# Covering a strand and a helix on a Marseillevirus protein

The surface to be covered is a strand of the target lying beside a helix, with loops at its margins. The target is the DUF1868 domain-containing protein from Marseillevirus; the binder is a minibinder of 89 residues. All structures and binding effects here are computed predictions, and none has been measured.

Target sequence: MAKISNSGQYLPFYGVTTLRFVESILSERIEEFLVSSGLSEFFSPLPSESYHMTVFDLVVPKGCQTKGKFKLFLRENSKVLGNISSVCQKTLSSSCSLVAVYWTNGTLGLQVSWDDGGLRKKISKVSGIQNKNYKFHITLGYRFRDGAPTDEQLEKFGLLLKDLFPGGNVPLSKCFVCKFEDMTKFIEI

Starting binder sequence: MGMFAFLTRERVEALLERAEEDGEVARIIAAGLGLDPDDYPDDLAEVLRDRLREIEREVARNGGVQLVRIGQNGDDEAAEAFADLLAEL

A model of the two together, with the target as the first chain:
């Protein structure tokens, strides 16, 4: 299922996840840079309110990729989703540590490190979903066009991130359970 | 396909320690920094030490964080392994 079109438009993609949002003022500074830089030639900037670090992806079972089936899935799983939310809401706001900025064939993003204190294990146990231990990251935009930004554009972005995140500290919200209908907006449930 | 790693003094010092303790880790670091470990069969540790201390001096000159380009030759696996190592420090 494609998340973005060849024209850079985000496509319907339904899901539920656990995540921590990037602090809003810093997210707005990143989006502002991405929109006005040459990076948006290749990566469609996500809106700043969507920038987050995924804690644990919750698997949406097969056949839930229509709005109607997705609403039914949420209703049928409301109890387990509430239990996951209770586990997540015990997580306090804190920072994660910025490791790298990357640009790939798929995304422009940040790799981060975070000691989750066993939170992924607790979510796995409560949800019954196997923890796949994916690396922690923050996606800033999806690629929709082949090509590479210049070294100057990428260096300027790296220097912005260095200034925005002193000591490499990325301030994050507490953990939320969120639904989404595409990659641009995540809504607490 | 590429990365800039955000290297601090603490990260550089941890990389120095890990590279001296474990030759497989030394190979990961070398590849991430754009060195072919197979070009240094007898002296990889010395070459890495010199490179990492140079980066450490740049960290000090640049306000405590140095941006280091990794994955320059399109070796995405080497860049990812290096970044994953940094995330574990």
């Amino acid at each position: 299922m494609a998340k973005i079109s060849n024209s850079g438009q985000y496509l319907p993609f339904y899901g539920v996840t656990t995540l921590r949002f990037v602090e809003s003022i810093l997210s707005e500074r990143i989006e502002e840079f991405l929109v006005s830089s040459g990076l948006s030639e290749f990566f469609s900037p996500l809106p700043s309110e969507s920038y987050h670090m995924t804690v644990f992806d919750l698997v949406v079972p097969k056949g839930c990729q229509t709005k109607g089936k997705f609403k039914l899935f949420l209703r049928e799983n409301s109890k387990v989703l509430g239990n996951i939310s209770s586990v997540c809401q015990k997580t306090l706001s804190s920072s994660c540590s910025l490791v790298a900025v990357y640009w790939t064939n798929g995304t422009l993003g940040l790799q981060v490190s975070w000691d989750d204190g066993g939170l992924r294990k607790k979510i796995s146990k409560v949800s019954g979903i196997q923890n796949k231990n994916y690396k922690f990251h923050i996606t800033l935009g999806y690629r929709f066009r082949d090509g590479a930004p210049t070294d100057e554009q990428l260096e300027k972005f790296g220097l912005l991130l260095k200034d925005l995140f002193p000591g490499g500290n990325v301030p994050l919200s507490k953990c939320f359970v969120c639904k989404f209908e595409d990659m641009t907006k995540f809504i607490e449930i | 396909m590429g990365m800039f790693a955000f290297l601090t003094r603490e990260r550089v010092e941890a990389l120095l320690e890990r590279a001296e303790e474990d030759g497989e880790v030394a190979r990961i670091i070398a590849a991430g920094l754009g060195l072919d470990p197979d070009d240094y069969p007898d002296d990889l540790a010395e070459v890495l030490r010199d490179r990492l201390r140079e980066i450490e001096r740049e960290v000090a000159r640049n306000g405590g964080v140095q941006l280091v380009r990794i994955g320059q030759n399109g070796d995405d696996e080497a860049a990812e392994a290096f970044a994953d190592l940094l995330a574990e420090l």

On the target, the strand runs from Ser97 to Thr104, and the helix contributes Asp151 to Lys162. The binder's first strand pairs with the target strand through backbone hydrogen bonds at binder Gly2, Phe4 and Phe6. Around it, binder Arg11 bonds to target Ser97, Arg69 forms a salt bridge with Asp151, and Asp84 forms one with Lys135.

Each round changes the incumbent, meaning the best design so far. A mutation is carried forward only if its design becomes the new incumbent.

## Round 1: p.Phe6Gly

Phe6, in the binder's first strand, covers target Leu98, Val99, Ala100, Val101, Leu161 and Lys162, and its backbone bonds with that of Val99. With p.Phe6Gly, does the binder attach to the target better than before?

No, it is predicted to attach far less well, and the incumbent stays. The modelled placement is too uncertain for new contacts to be read. Glycine has no side chain, so the likely cause is the loss of a large nonpolar surface.

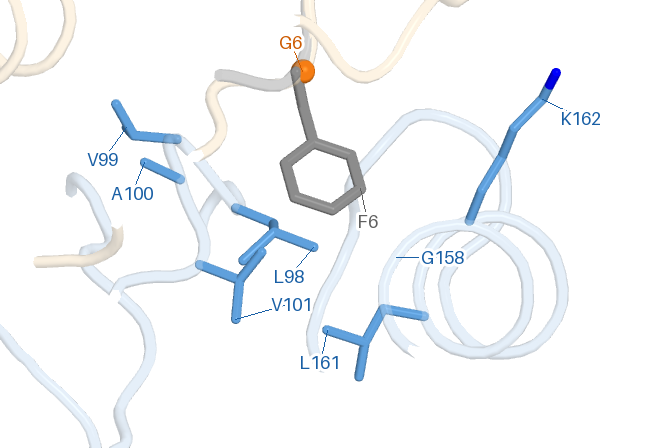
p.Phe6Gly laid onto the earlier design's pose, with the old side chain gray, the new residue orange and target residues, including Leu98, Val99, Val101 and Leu161, blue. Here and below, any dashes link polar atoms that lie close in one sampled model; a bond that most other predictions lack is treated as absent in the text.

## Round 2: p.Met3Asp

Met3, also in the first strand, rests against target Tyr102. What change in predicted affinity results from p.Met3Asp?

Predicted affinity falls steeply, so the incumbent is unchanged. Asp3 hydrogen-bonds to target Trp103, and binder Glu80 gains a salt bridge with Lys135. These polar gains do not appear to repay swapping a nonpolar side chain for a charged one.

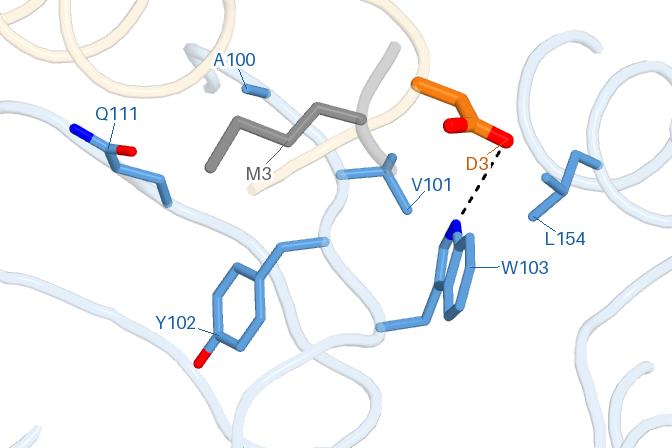
p.Met3Asp near target Ala100, Tyr102 and Trp103.

## Round 3: p.Ala87Met

Ala87, in the binder's fourth helix, makes only slight contact with target Val99, Gln111 and Ser113. Would ordering p.Ala87Met give a better binder than the incumbent?

No, a much worse binder is expected, and the mutation is dropped. Met87 reaches Val99, Gln111 and Val112, but neighboring Asp84 loses its hydrogen bond to Gln111. The longer side chain probably crowds a spot that suits a small one.

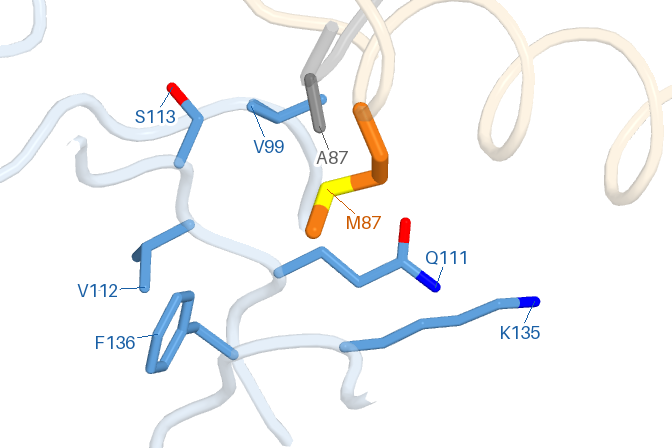
p.Ala87Met near target Val99, Gln111, Val112 and Ser113.

## Round 4: p.Gly2Pro/p.Asn62His

Gly2 opens the first strand with a backbone bond to target Trp103. Asn62, in a loop, uses its backbone to bond to Lys162. Is p.Gly2Pro/p.Asn62His positive, negative or null for affinity?

Positive, most likely: the design is predicted to bind better and becomes the incumbent, carrying both mutations. Pro2 keeps the backbone bond and adds contact with Asp151 and Leu154, while His62 only grazes Lys162. Extra nonpolar surface at position 2 may help, but the pair is not separated here.

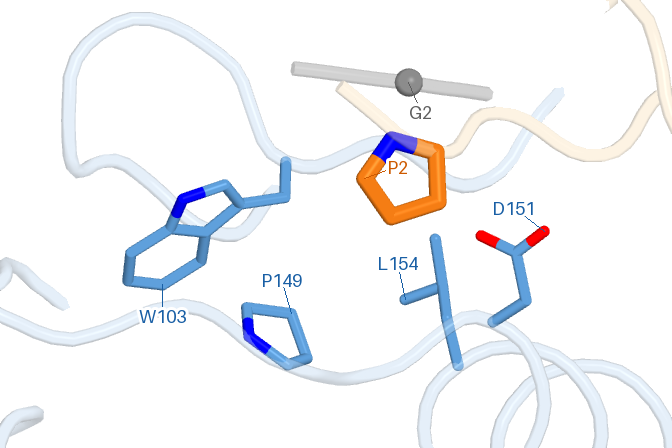
p.Gly2Pro near target Trp103, Pro149, Asp151 and Leu154.

## Round 5: p.Pro2Ala/p.Phe4Gln

Pro2 touches target Asp151 and Leu154 and bonds to Trp103 through its backbone. Phe4, two residues along, bonds to the backbone of Val101 and covers Leu154 and Glu155. With p.Pro2Ala/p.Phe4Gln, does the binder attach better?

No, far less well by prediction; the incumbent holds. Ala2 keeps only light contacts and loses the backbone bond, while Gln4 keeps its backbone bond but no side-chain packing. Lost nonpolar cover over the helix is a plausible cause, though the blame cannot be divided.

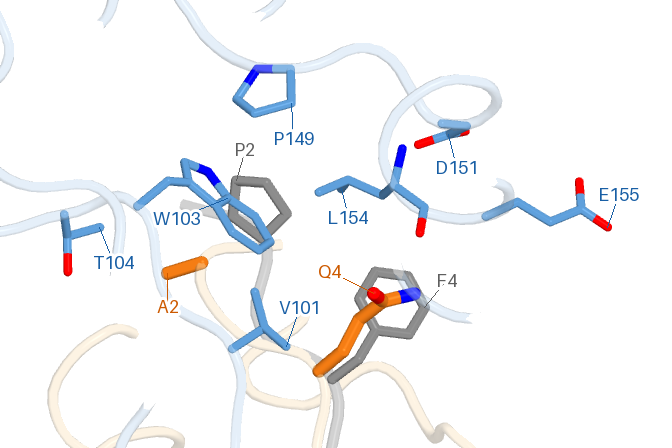
p.Pro2Ala and p.Phe4Gln near target Val101, Trp103, Asp151, Leu154 and Glu155.

## Round 6: p.Leu67Pro

Leu67, in the binder's second strand, sits against target Glu155, Gly158 and Leu159 on the helix. How does p.Leu67Pro change predicted affinity?

Predicted affinity falls, and the incumbent remains. Pro67 touches Gly158 and Lys162 instead, and Pro2 loses Asp151 and Leu154. Met1 and Met3 gain backbone bonds with Trp103 and Val101, yet the smaller proline probably covers the helix less well.

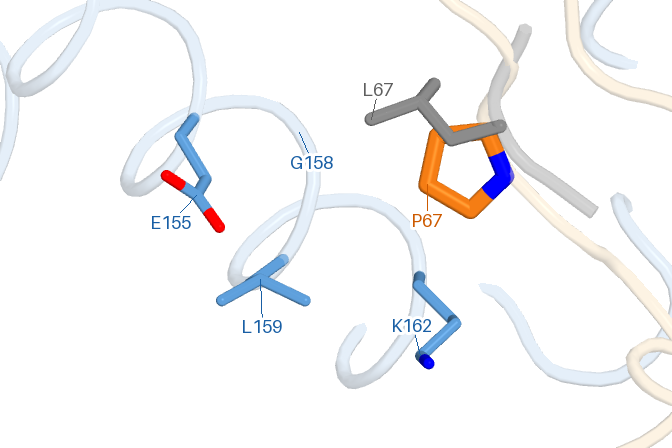
p.Leu67Pro near target Glu155, Gly158, Leu159 and Lys162.

## Round 7: p.Phe4Leu/p.Val65Ala

Phe4 covers target Leu154 and Glu155. Val65, in a loop, bonds to Lys162 through its backbone and touches Gly167. Would ordering p.Phe4Leu/p.Val65Ala give a better binder?

No, an equivalent one is expected, so neither mutation is carried forward. Leu4 keeps the backbone bond and shifts its packing to Val101 and Trp103; Ala65 keeps its backbone bond but loses Gly167. Leucine is still nonpolar, which may explain why little changes.

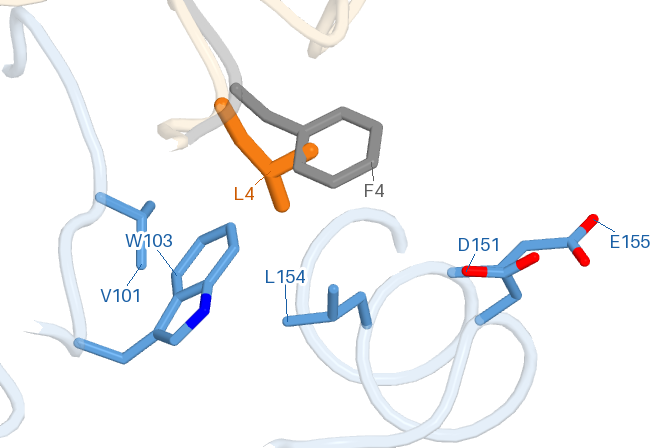
p.Phe4Leu near target Val101, Trp103, Leu154 and Glu155.

## Round 8: p.Leu67Phe

Leu67 is in place again, against target Glu155, Gly158 and Leu159. Is p.Leu67Phe positive, negative or null?

Negative, most likely, and by a large predicted margin; the incumbent stands. Phe67 keeps Glu155 and Gly158 but loses Leu159. Pro2 also loses Asp151 and Leu154, and Met3 loses Ala100, so the larger ring may disturb its surroundings.

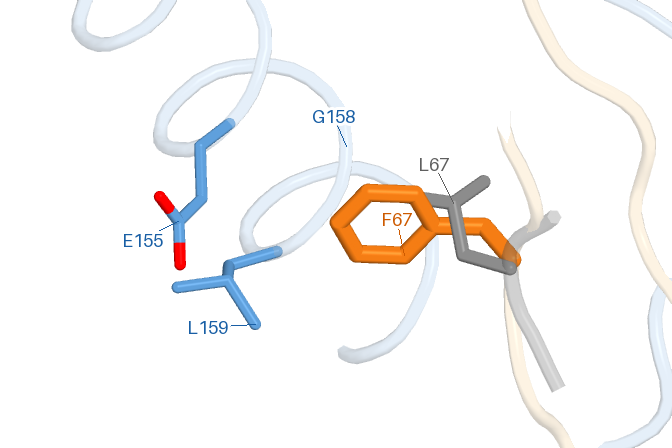
p.Leu67Phe near target Glu155, Gly158 and Leu159.

## Round 9: p.Val65Met/p.Leu86Ile

Val65 bonds to target Lys162 through its backbone and touches Gly167, while Leu86, in the fourth helix, rests on Val99. After p.Val65Met/p.Leu86Ile, does the binder attach better?

Yes, better attachment is predicted, and both mutations enter the new incumbent. Met65 keeps the backbone bond and now covers Lys162 and Gly168; Ile86 still meets Val99. The longer nonpolar side chain at 65 may contribute, but the two changes are not tested apart.

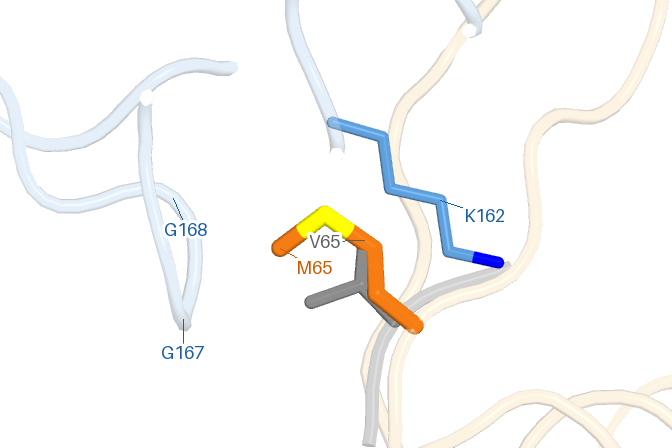
p.Val65Met near target Lys162, Gly167 and Gly168.

## Round 10: p.Phe6Met

Phe6 now touches target Gly158 as well as Leu98 to Val101, Leu161 and Lys162. What does p.Phe6Met do to predicted affinity?

Predicted affinity drops a long way, and the incumbent is kept. Met6 holds its backbone bond with Val99 but packs only against Leu98 and Gly168. Methionine is nonpolar too, so this site seems to need the aromatic ring's broader cover.

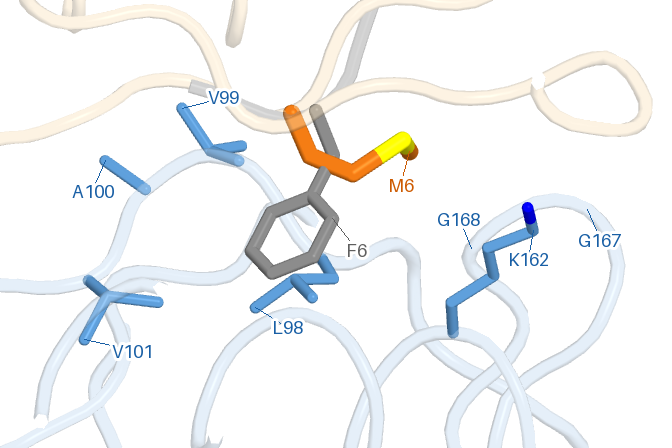
p.Phe6Met near target Leu98, Val99, Val101, Lys162 and Gly168.

## Round 11: p.Phe4Tyr

Phe4 covers target Asp151, Leu154 and Glu155, with its backbone bonded to Val101. Would p.Phe4Tyr be a better binder to order?

No, the expected binder is equivalent, and the incumbent stays. Tyr4 keeps every one of those contacts and adds hydrogen bonds to Asp151, to both its side chain and its backbone. Meanwhile Pro2 loses its contacts with Trp103, which may offset the gain.

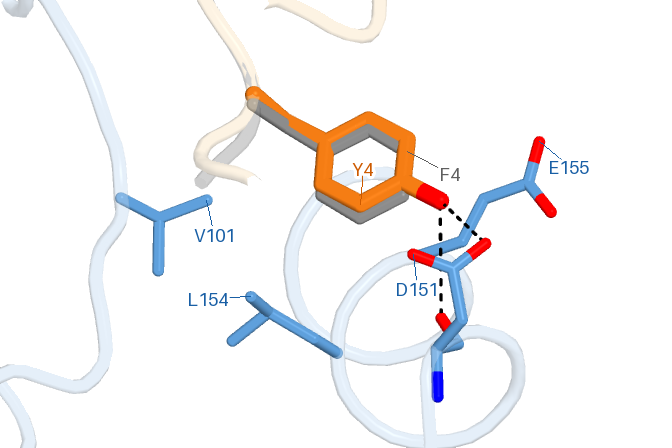
p.Phe4Tyr near target Val101, Asp151, Leu154 and Glu155.

## Round 12: p.Glu80Arg

Glu80, in the fourth helix, lies at the edge of the interface with slight contact to target Thr104 and Lys135. How does p.Glu80Arg rate for affinity?

Null, most likely; the mutation is not carried forward. Arg80 has only a faint contact with Thr104, and Pro2 loses its packing against Trp103. A residue that touches so little probably has little to lose.

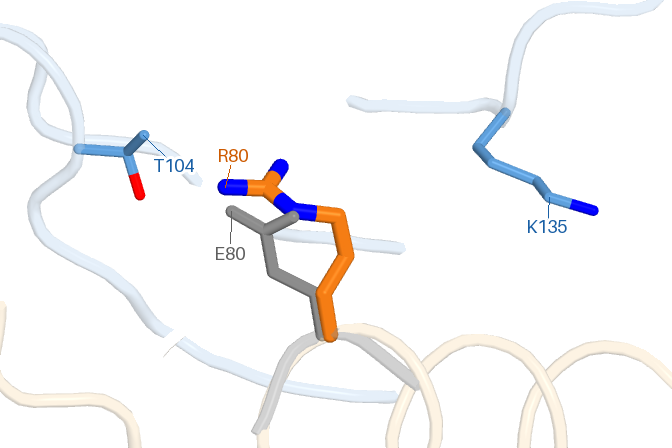
p.Glu80Arg near target Thr104 and Lys135.

## Round 13: p.Met65Tyr

Met65 covers target Lys162 and Gly168 and bonds to Lys162 through its backbone. With p.Met65Tyr, is attachment better than before?

No, the prediction is much weaker attachment, and the incumbent remains. Tyr65 touches Lys162, Pro166 and Gly167 but loses the backbone bond, and Pro2 loses its own with Trp103. The bulky ring may fit this loop poorly.

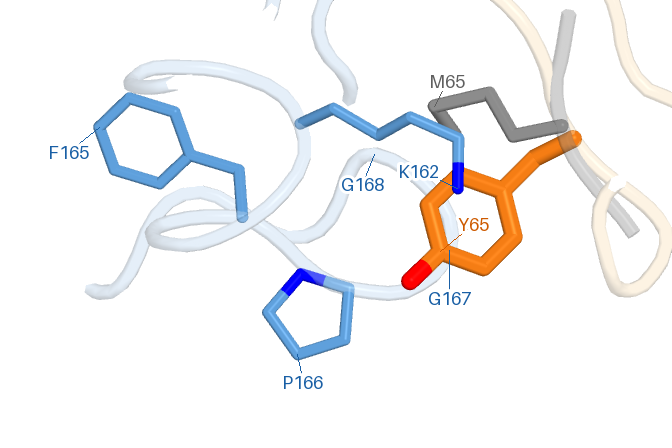
p.Met65Tyr near target Lys162, Pro166, Gly167 and Gly168.

## Round 14: p.Pro2Lys

Pro2 bonds to target Trp103 through its backbone and packs against Trp103, Asp151 and Leu154. What is the effect of p.Pro2Lys on predicted affinity?

Predicted affinity rises, and p.Pro2Lys joins the incumbent. Lys2 keeps the backbone bond, forms a salt bridge with Asp151 and hydrogen-bonds to the backbone of Pro149. Its positive charge suits the negative aspartate, which likely outweighs the lost packing.

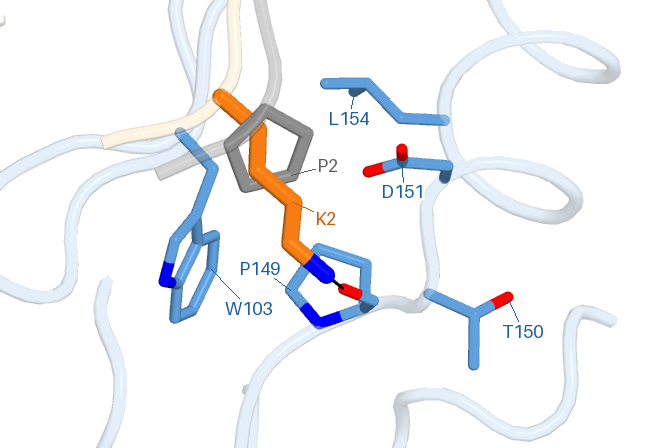
p.Pro2Lys near target Trp103, Pro149, Asp151 and Leu154.

## Round 15: p.Met3Phe/p.Ala87Gly

Met3 covers target Ala100 and Tyr102, and Ala87 lightly touches Val99, Gln111 and Ser113. Would ordering p.Met3Phe/p.Ala87Gly improve on the incumbent?

No, a far worse binder is expected, and both mutations are dropped. Phe3 meets the same two residues, Gly87 no longer touches Gln111, and Asp84 loses its hydrogen bond there. These modest differences do not explain so large a fall.

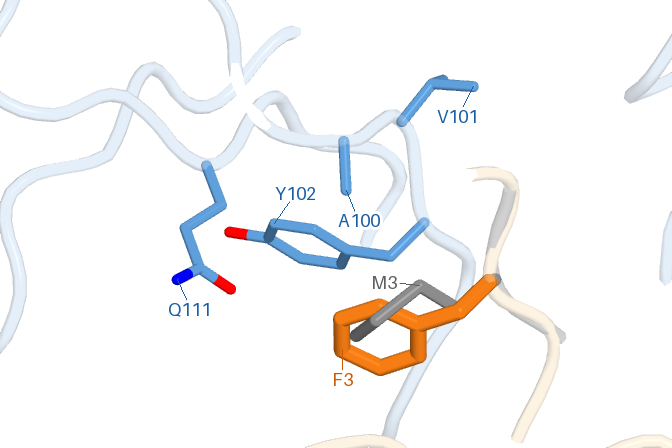
p.Met3Phe near target Ala100, Val101, Tyr102 and Gln111.

## Round 16: p.Met3Asp/p.Met65Glu

Met3 again covers target Ala100 and Tyr102; Met65 covers Lys162 and Gly167 and keeps its backbone bond to Lys162. Is p.Met3Asp/p.Met65Glu positive, negative or null?

Negative, most likely, with a large predicted loss; the incumbent stays. Asp3 keeps only Tyr102. Glu65 keeps the backbone bond and adds one from its side chain to the backbone of Gly167, but Lys2 loses its bonds to Trp103 and Pro149. Since p.Met3Asp alone also fares badly in round 2, it probably contributes.

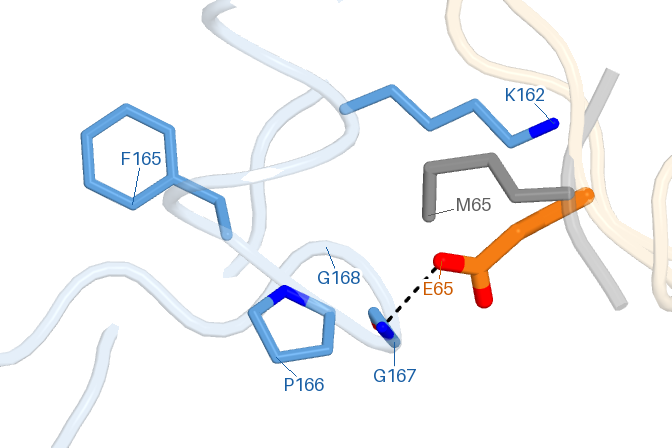
p.Met65Glu near target Lys162, Pro166, Gly167 and Gly168.

## Round 17: p.Met3Leu/p.Phe6Trp

Met3 covers target Ala100 and Tyr102, while Phe6 spans Leu98 to Val101 plus Gly158, Leu161 and Lys162. With p.Met3Leu/p.Phe6Trp, does the binder attach better?

No, far weaker attachment is predicted, and the incumbent is unchanged. Trp6 loses Gly158 and Lys162, and Leu3 moves to Leu154. Arg11 loses Ser97, and Leu67 loses Glu155 and Leu159. Tryptophan's extra bulk may disturb the fit, though p.Met3Leu could share the blame.

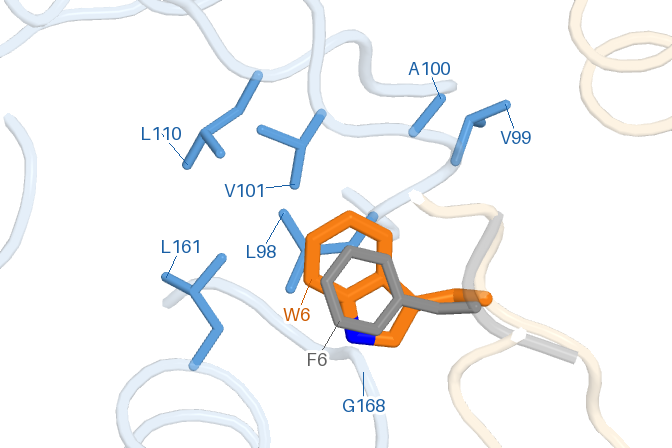
p.Phe6Trp near target Leu98, Val99, Val101, Leu161 and Gly168.

## Round 18: p.Phe4Glu/p.Asp84Asn

Phe4 covers target Leu154 and Glu155. Asp84, in the fourth helix, hydrogen-bonds to Gln111 and forms a salt bridge with Lys135. How does p.Phe4Glu/p.Asp84Asn change predicted affinity?

Predicted affinity falls, so neither mutation is kept. Glu4 retains only its backbone bond, Asn84 keeps Gln111 but loses Lys135, and Lys2 loses its salt bridge with Asp151. Replacing nonpolar cover and a useful charge together probably costs binding, in unknown shares.

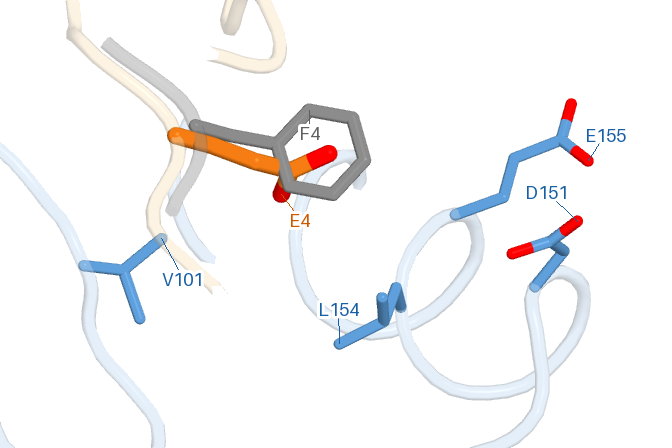
p.Phe4Glu near target Val101, Asp151, Leu154 and Glu155.

## The design that stands

The best design is the one from round 14. It carries p.Gly2Lys/p.Asn62His/p.Val65Met/p.Leu86Ile relative to the start, and its predicted binding is far better.

Final binder sequence: MKMFAFLTRERVEALLERAEEDGEVARIIAAGLGLDPDDYPDDLAEVLRDRLREIEREVARHGGMQLVRIGQNGDDEAAEAFADLIAEL

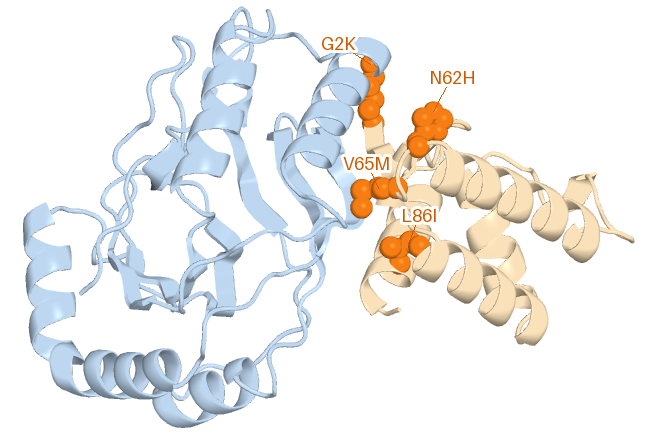
The whole final complex, with the target pale blue, the binder pale orange and the side chains that differ from the start shown as orange spheres.

## What this target wants from a binder

The predictions favor a first strand that pairs with the target strand and carries the right side chain at each step. Position 6 is the most demanding: phenylalanine is favored, glycine and methionine each cost a great deal, and tryptophan does no better in a paired test. Position 4 wants nonpolar cover over Leu154 and Glu155. Tyrosine is tolerated, and leucine appears to be, while glutamine and glutamate appear only in losing pairs.

Position 2 favors lysine, whose charge can meet Asp151. Position 3 favors methionine and disfavors aspartate; leucine and phenylalanine fail only alongside other mutations, so their own effects stay open.

Beside the target helix, position 67 favors leucine over proline or phenylalanine. Position 65 seems to suit methionine, and tyrosine is best avoided there. In the fourth helix, keep position 87 small, since methionine costs much; alanine is the safe choice, with glycine unresolved. Asp84 is worth keeping for Gln111 and Lys135, although its value is never isolated. Position 80 matters little. The shares of p.Asn62His and p.Leu86Ile in the gains remain unknown.